User: One phenylalanine on a helix of this bacterial ArsR family transcriptional regulator has binder side chains gathered all around it. What does the rest of the site look like?

The target: MEKSHQRRKSKRYWRSPVESERLCEIFKLLGDPVKLEIIGILSLRSSSVCELVYLIGKSQPCISHHLKMLRAYGLIEGKKRGRFTIFSFIREGNNGLNEELVNIIRKYTPLEEVIKKVKEVEEIGREEICRKVKG

The starting minibinder: PPAAAAPADADDDDEDRAMRKLIKPFLDVLKKSSGEGGSFQEFIVDLFVAIFRLLFPGISDEAIRELIRRALSQ

Co-folded model of the target and the binder:
């Protein structure tokens, strides 16, 4: 008896206009190839800014700016580990959108090349990578 | 909206207006991406489908893709 009343209206609309605005901003952010590349890498491996600079080939201010925007919308998190801030992808965020996002990105991103680059960084090491990036 | 002055079922008109206001920013982004073409457009469409399912639980993927077709044909 009670289950039949749960099928109606409440599922037709998303619960809050604020959440719809947030999802729209996330949608706009993801129209940027650099942000997609960052998410693709972080979905495979947590990384410092230096490591992302090395992998993507953009300047450190550029990478840092993208990370700030992605962090602001709950797509990634950063934690200090020693002298580094290590960024990680948040799979369980934004009401399940984050997990769907990784699946979509991997469908359209050349996965073999990303894996190869990630393995190279793992073999070299974060300390050495950051020394190379600073230069 | 033409029905705003017809009070017979104002709740339906208010819900329809609210829904259009809710999804319009997503449709605007989708229309801007249609000039890109190729695999990037397919990525944007799949992302839109994923977000739209969050906004309207229970809507079918076919219904969402039809909405996209109509938006892009304009």
């Amino acid at each position: 008896m009670e289950k039949s009343h749960q099928r109606r209206k409440s599922k037709r609309y998303w619960r809050s206009p604020v959440e719809s605005e947030r999802l729209c901003e996330i949608f706009k952010l993801l129209g940027d190839p650099v942000k997609l590349e960052i998410i693709g890498i972080l979905s495979l491996r947590s990384s410092s800014v230096c490591e992302l600079v090395y992998l993507i080939g953009k300047s450190q201010p550029c990478i840092s700016h993208h990370l700030k925007m992605l962090r602001a919308y709950g797509l990634i998190e950063g934690k200090k580990r020693g002298r580094f801030t290590i960024f990680s992808f948040i799979r369980e965020g934004n009401n399940g959108l984050n997990e769907e996002l990784v699946n979509i990105i991997r469908k359209y991103t050349p996965l073999e090349e990303v894996i190869k680059k990630v393995k190279e960084v793992e073999e070299i090491g974060r300390e050495e990578i950051c020394r190379k990036v600073k230069g | 909206p033409p029905a705003a002055a017809a009070p017979a079922d104002a709740d339906d008109d208010d819900e329809d207006r609210a829904m259009r206001k809710l999804i319009k920013p997503f449709l605007d982004v989708l229309k801007k991406s249609s000039g890109e073409g190729g695999s990037f457009q397919e990525f944007i469409v799949d992302l839109f489908v994923a977000i739209f399912r969050l906004l309207f639980p229970g809507i079918s993927d076919e219904a969402i893709r039809e909405l996209i077709r109509r938006a892009l044909s304009q």

Advisor: That is the target's Phe27, in a hydrophobic patch with Leu23, Leu30, Leu36, Leu97, Leu101 and Ile104. Its Glu100, Lys107 and Tyr108 offer polar partners nearby. The binder lays two helices across this surface. All structures and binding effects here are computed predictions, with no experiment behind them. Each variant is compared with the reference, the best design so far.

User: What happens to affinity when L22Q is introduced into the binder?

Advisor: Predicted affinity holds steady. Leu22, in the binder's first helix, rests against the target's Ser20. Glutamine hydrogen-bonds to that serine and touches the target's Trp14, apparently an even trade of nonpolar contact for polar. The starting design remains the reference.

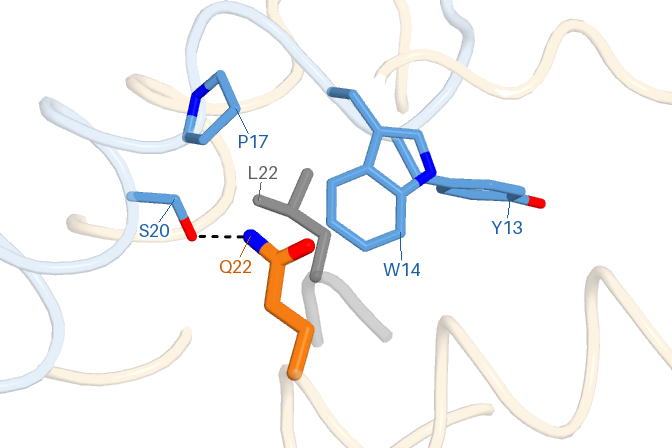
L22Q near the target's Trp14 and Ser20, with the old side chain gray, the new one orange and target residues blue. Each close-up shows one of several predicted models, with close polar atoms joined by dashes; the discussion ignores those that don't recur across predictions.

User: Is the interaction likely to be reinforced by E15Q/L47V?

Advisor: Yes, likely reinforced, and this becomes the reference. In the first helix, Glu15 only grazes the target's Arg12, whereas glutamine lies against its Trp14. In the second, Leu47 touches the target's Phe27 and Leu30, while valine meets Phe27, Leu101 and Ile104. The binder also gains a backbone hydrogen bond to Arg15 and loses one to Tyr108. Compact valine may sit better in the patch, but neither change can be credited alone.

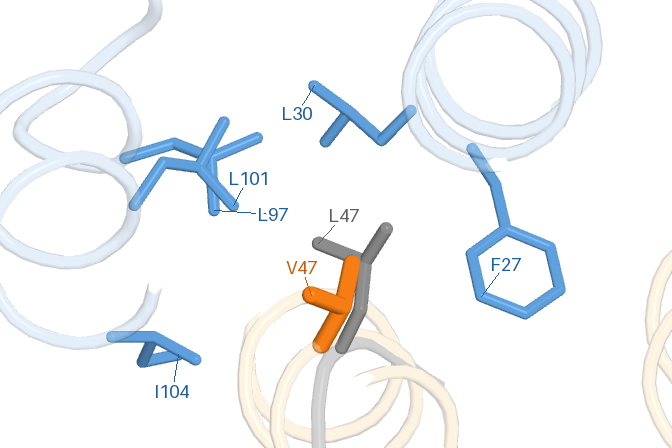
L47V among the target's Phe27, Leu30, Leu101 and Ile104.

User: Should F43Y be considered a gain-of-binding variant?

Advisor: Yes, it is predicted to gain binding, and it is carried forward. Phe43, in the second helix, nestles among the target's Leu36, Ile104, Ile105 and Tyr108. Tyrosine keeps those neighbours, reaches the target's Leu30 and hydrogen-bonds to its backbone. The hydroxyl probably helps because it finds a partner without sacrificing the ring's packing.

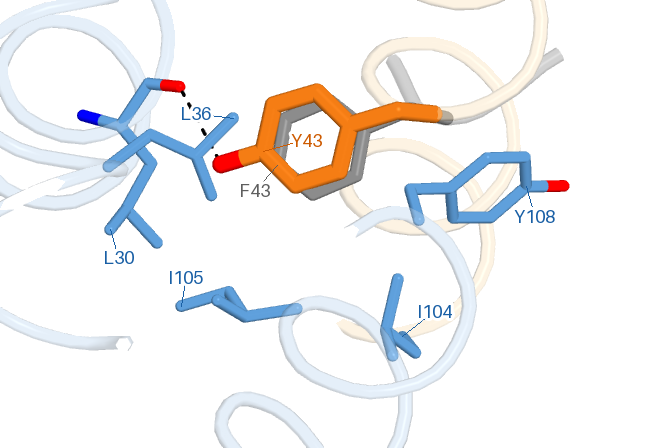
F43Y with the target's Leu30, Leu36, Ile104 and Tyr108.

User: True or false: V47A/R53Q would cost the binder some of its binding.

Advisor: True, a great deal is predicted to be lost. Val47 gives up the target's Phe27, Leu30 and Leu101, and in a different pose the alanine meets Tyr108 instead. Farther along that helix, Arg53 has a salt bridge to the target's Glu100, while glutamine finds no lasting partner. Either loss could be responsible.

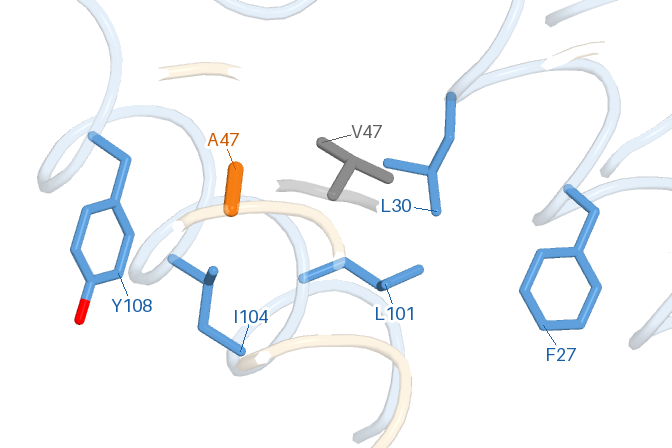
V47A with the target's Phe27, Leu30, Leu101 and Tyr108.

User: Tell me what F40Y does to affinity.

Advisor: It lowers predicted affinity. Phe40, early in the second helix, lies against the target's Gly31, where the absence of a side chain lets a ring approach the backbone. Tyrosine hydrogen-bonds to that backbone instead. The bond may not repay the lost packing and the cost of taking a hydroxyl out of water.

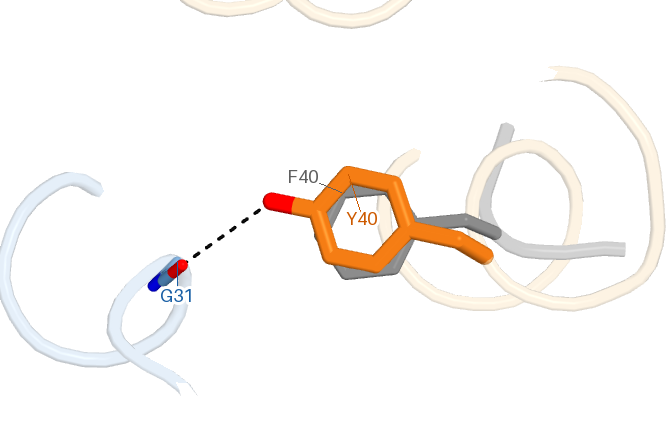
F40Y beside the target's Gly31, with the old binder laid onto the new pose.

User: What happens to affinity with L22I?

Advisor: It holds steady in the predictions, so the reference stays. Isoleucine touches the target's Ser20 just as leucine does. Together with the glutamine result, this suggests a tolerant position.

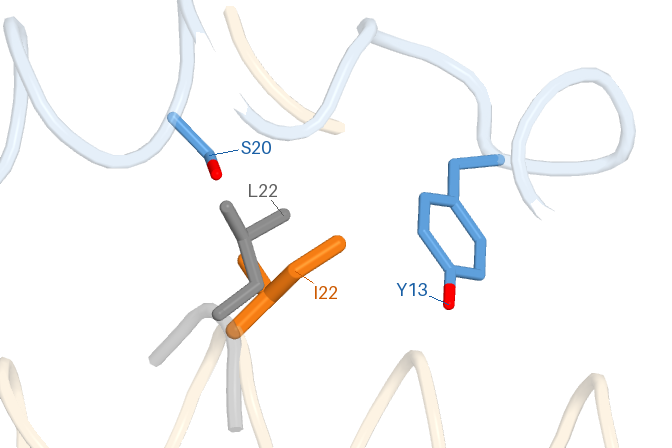
L22I near the target's Tyr13 and Ser20, with the old binder laid onto the new pose.

User: Is S39E/D46N likely to reinforce the interaction?

Advisor: No, it is likely undermined severely. In the reference's second helix, Ser39 just brushes the target's Tyr108. Asp46 hydrogen-bonds to Tyr108, leans on it and Ile104, and forms a salt bridge with the target's Lys107. Neutral asparagine cannot supply that charge, but the variant cannot be placed reliably on the target, so its contacts are unknown and the blame is uncertain.

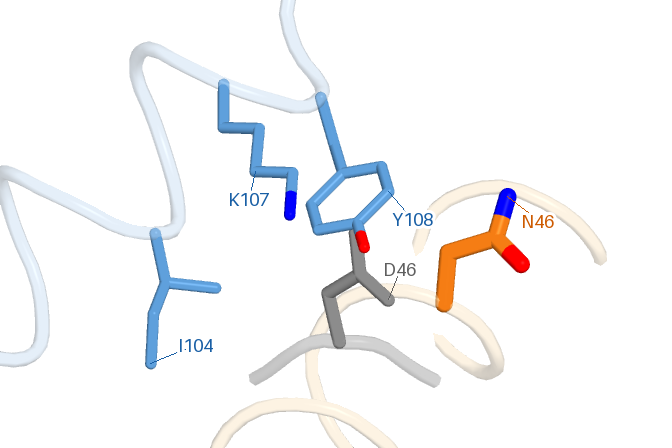
D46N with the target's Ile104, Lys107 and Tyr108.

User: Does E36V/S39M count as a gain-of-binding variant?

Advisor: No, the predicted effect is neutral, and the reference stays. Binder position 36, in a loop, makes no lasting contact as glutamate or valine. Met39 settles against the target's Tyr108 more fully than serine, but the binder's Tyr43 loses touch with Ile105, so the effects may cancel.

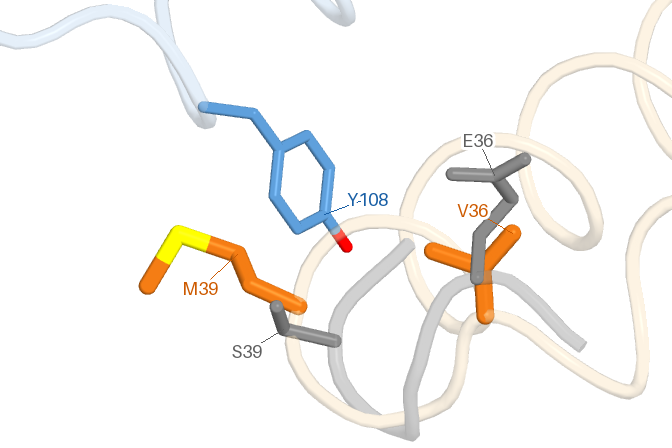
S39M and E36V with the target's Tyr108, the old binder laid onto the new pose.

User: True or false: F40W would cost some binding.

Advisor: True, the predictions have binding falling. Tryptophan keeps phenylalanine's contact with the target's Gly31 and adds Leu36. Elsewhere, the binder's Ile51 gains the target's Ile26, while its Phe26 loses Leu23. These contacts do not clearly explain the decline, though the larger ring may fit less comfortably.

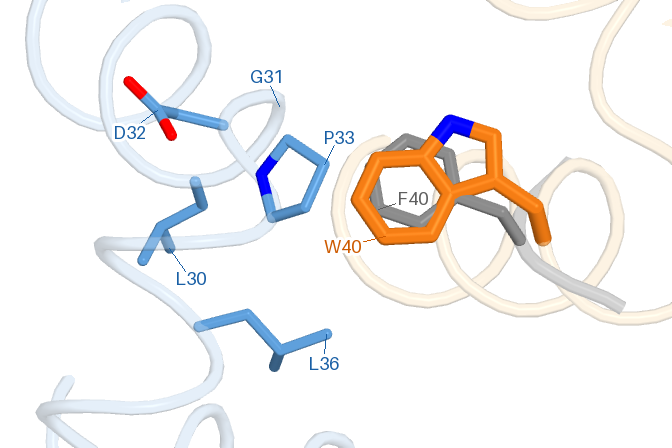
F40W beside the target's Gly31, Asp32, Pro33 and Leu36.

User: Tell me what F40V does to affinity.

Advisor: It is expected to lower it. Valine loses the contact with the target's Gly31 and finds no other, the pose shifts, and the binder's Tyr43 slips off Ile105. Valine seems too short, and with tyrosine and tryptophan also behind, a plain phenyl ring looks best suited here.

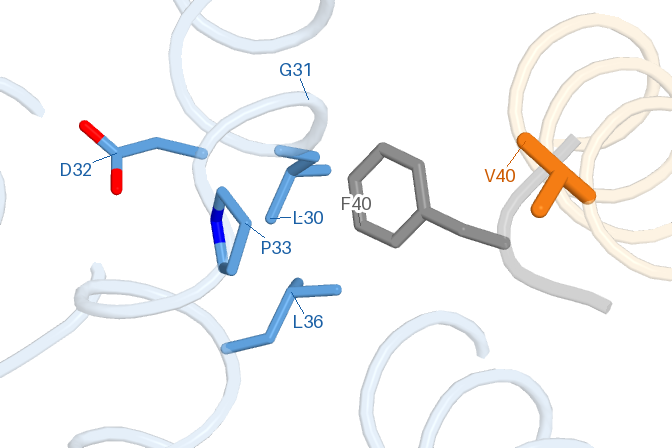
F40V with the target's Gly31, Pro33 and Leu36.

User: What happens to affinity when I44Y/I51W is introduced?

Advisor: Computed affinity falls sharply, and no trustworthy pose emerges. Both isoleucines, in the second helix, touch the target's Phe27, and Ile51 also meets its Leu23 and Leu97. Two bulky rings may overcrowd this closely packed area, but that is a guess, and their effects cannot be separated.

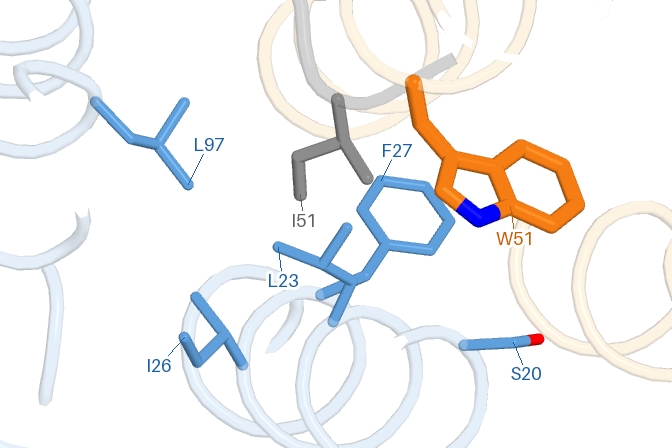
I51W near the target's Leu23, Phe27 and Leu97, with the variant laid onto the earlier design's pose.

User: Is the interaction likely to be reinforced by D46N alone?

Advisor: No, it is likely to be badly undermined. Asparagine still touches and hydrogen-bonds to the target's Tyr108, but loses the Lys107 salt bridge and the Ile104 contact. The first helix's contacts rearrange too. Since the two side chains are nearly the same shape, the negative charge is probably what matters. This change could by itself account for the drop with S39E/D46N.

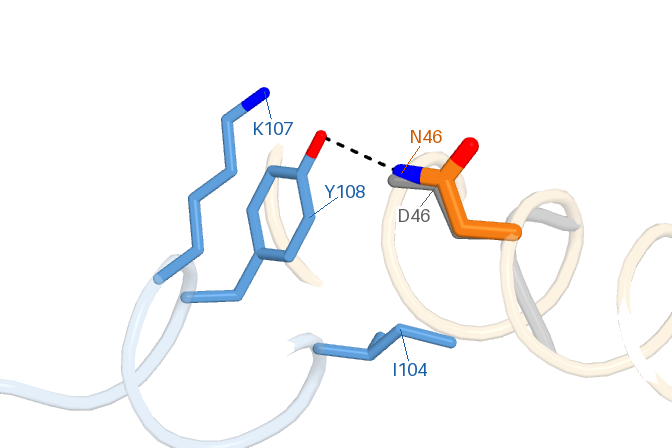
D46N beside the target's Ile104, Lys107 and Tyr108.

User: Should V47S be considered a gain-of-binding variant?

Advisor: No, it is modelled to lose binding heavily. Serine keeps the target's Phe27 but lets go of its Leu30 and Leu101. The pose shifts, and the binder's Phe26 leaves Leu23 and Cys24. A small polar side chain presumably fills this greasy hollow poorly.

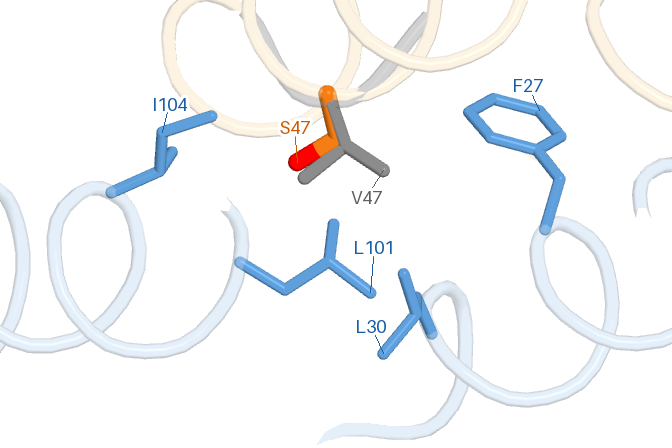
V47S among the target's Phe27, Leu30, Leu101 and Ile104.

User: True or false: V47A on its own would cost binding.

Advisor: True, and the predicted loss is large. Where valine fits against the target's Phe27, Leu30 and Leu101, alanine only skims Phe27 and Ile104. The binder's Ala50 also loses Glu100. Alanine is nonpolar, so missing volume is the likely problem it shares with serine. V47A needs no help from R53Q to do harm.

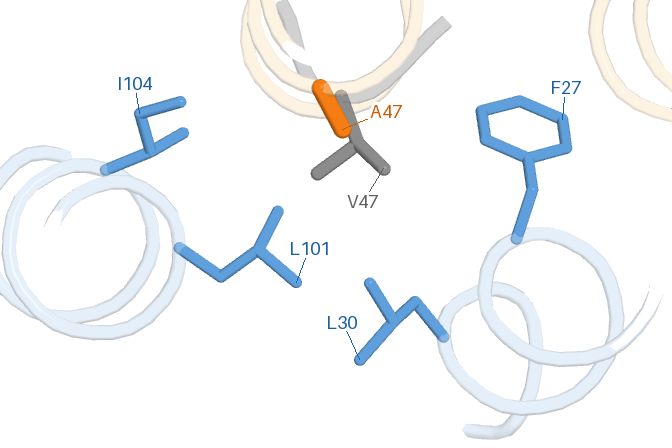
V47A among the target's Phe27, Leu30, Leu101 and Ile104.

User: Tell me what P25A does to affinity.

Advisor: It raises predicted affinity greatly, making this the new reference. Pro25, within the first helix, touches the target's Cys24, while alanine meets Phe27 and Lys28 in a shifted pose. The binder's Lys21 gains a salt bridge to the target's Glu21, its Leu22 reaches Phe27 and its Val29 reaches Gly31, although its Phe26 and Leu30 shed contacts. Proline cannot donate a backbone hydrogen bond, so replacing it may let the helix form more regularly and seat better.

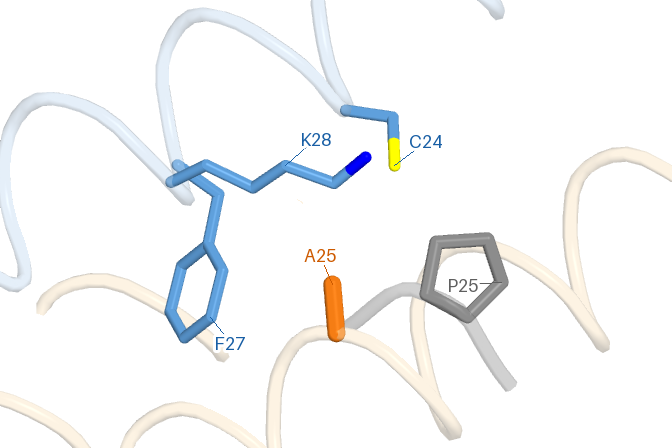
P25A near the target's Cys24, Phe27 and Lys28.

User: What happens to affinity with I51E?

Advisor: Predicted affinity falls steeply. Ile51 sits among the target's Leu23, Ile26, Phe27 and Leu97. Glutamate keeps only Leu23 of these, touches Ile104 and comes close to the target's similarly charged Glu100. The pose shifts, and the binder's Tyr43 loses its hydrogen bond. Charge in a hydrophobic patch, compounded by repulsion, is the likely cause.

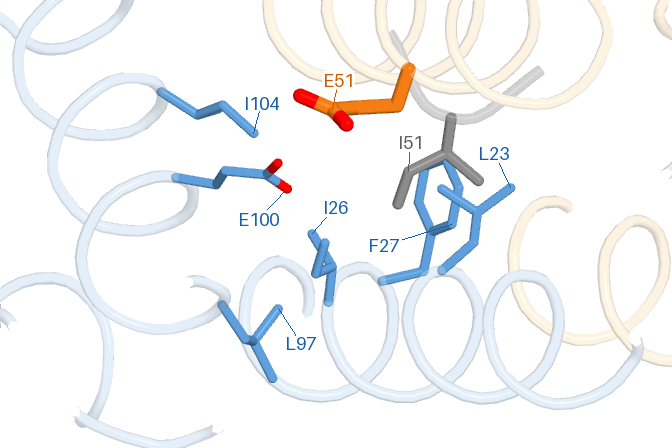
I51E with the target's Leu23, Phe27, Leu97 and Glu100.

User: Is Y43N likely to reinforce the interaction?

Advisor: No, it is likely weakened by a wide margin. Asparagine loses tyrosine's hold on the target's Leu30, Leu36 and Ile104, including the backbone hydrogen bond, and scarcely reaches Tyr108. The pose shifts, and the binder's Lys21 loses its salt bridge. Polarity alone seems insufficient: the ring both fills the space and carries the hydroxyl to its partner.

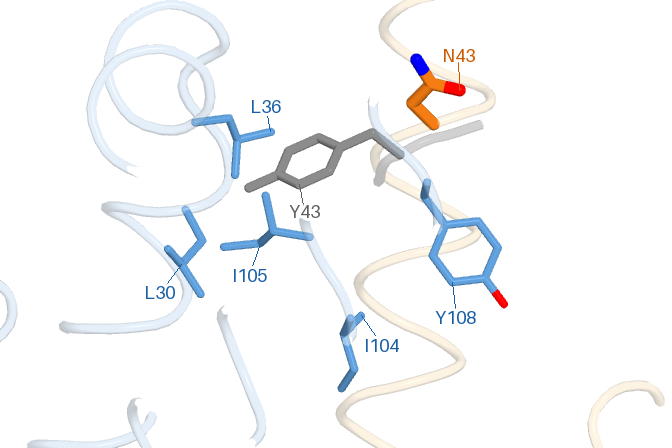
Y43N with the target's Leu30, Leu36, Ile104 and Tyr108.

User: Which design is best overall?

Advisor: The one carrying E15Q/P25A/F43Y/L47V. It is predicted to bind far better than the start, and its modelled interface is a confident one.

Its sequence: PPAAAAPADADDDDQDRAMRKLIKAFLDVLKKSSGEGGSFQEYIVDVFVAIFRLLFPGISDEAIRELIRRALSQ

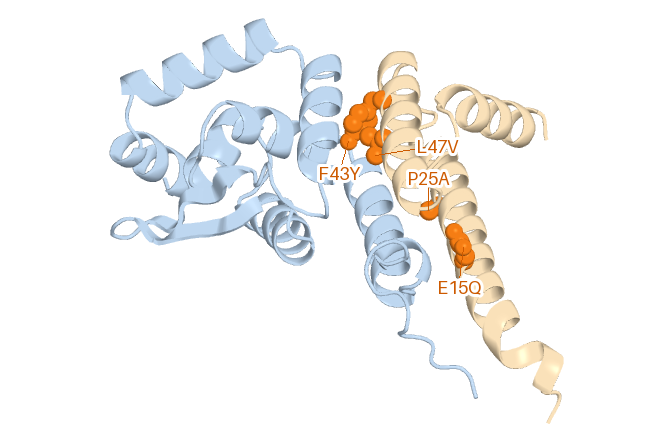
The final complex, with the target pale blue, the binder pale orange and side chains that differ from the start as orange spheres.

User: So what does this target want from a binder?

Advisor: The predictions favor a close-fitting hydrophobic face around the target's Phe27, supplied mostly by the binder's second helix. Val47 and Ile51 provide medium-sized nonpolar side chains, with Ile44 and Phe48 alongside. Position 43 does best as tyrosine, packing and bonding to the backbone of the target's Leu30, and position 40 as phenylalanine over Gly31. Position 46 needs its negative charge facing the target's Lys107. Arg53 pairs with the target's Glu100, though its contribution is never isolated. In the first helix, alanine is strongly favored over proline at 25, while 22 appears tolerant, at least with Pro25 present.

The predictions argue against shrinking 47 to alanine or serine, removing the ring at 43, neutralizing 46, placing an acid at 51, or enlarging 44 and 51 together. They also warn that an added hydrogen bond or bigger ring, as at 40, can still leave a design worse off.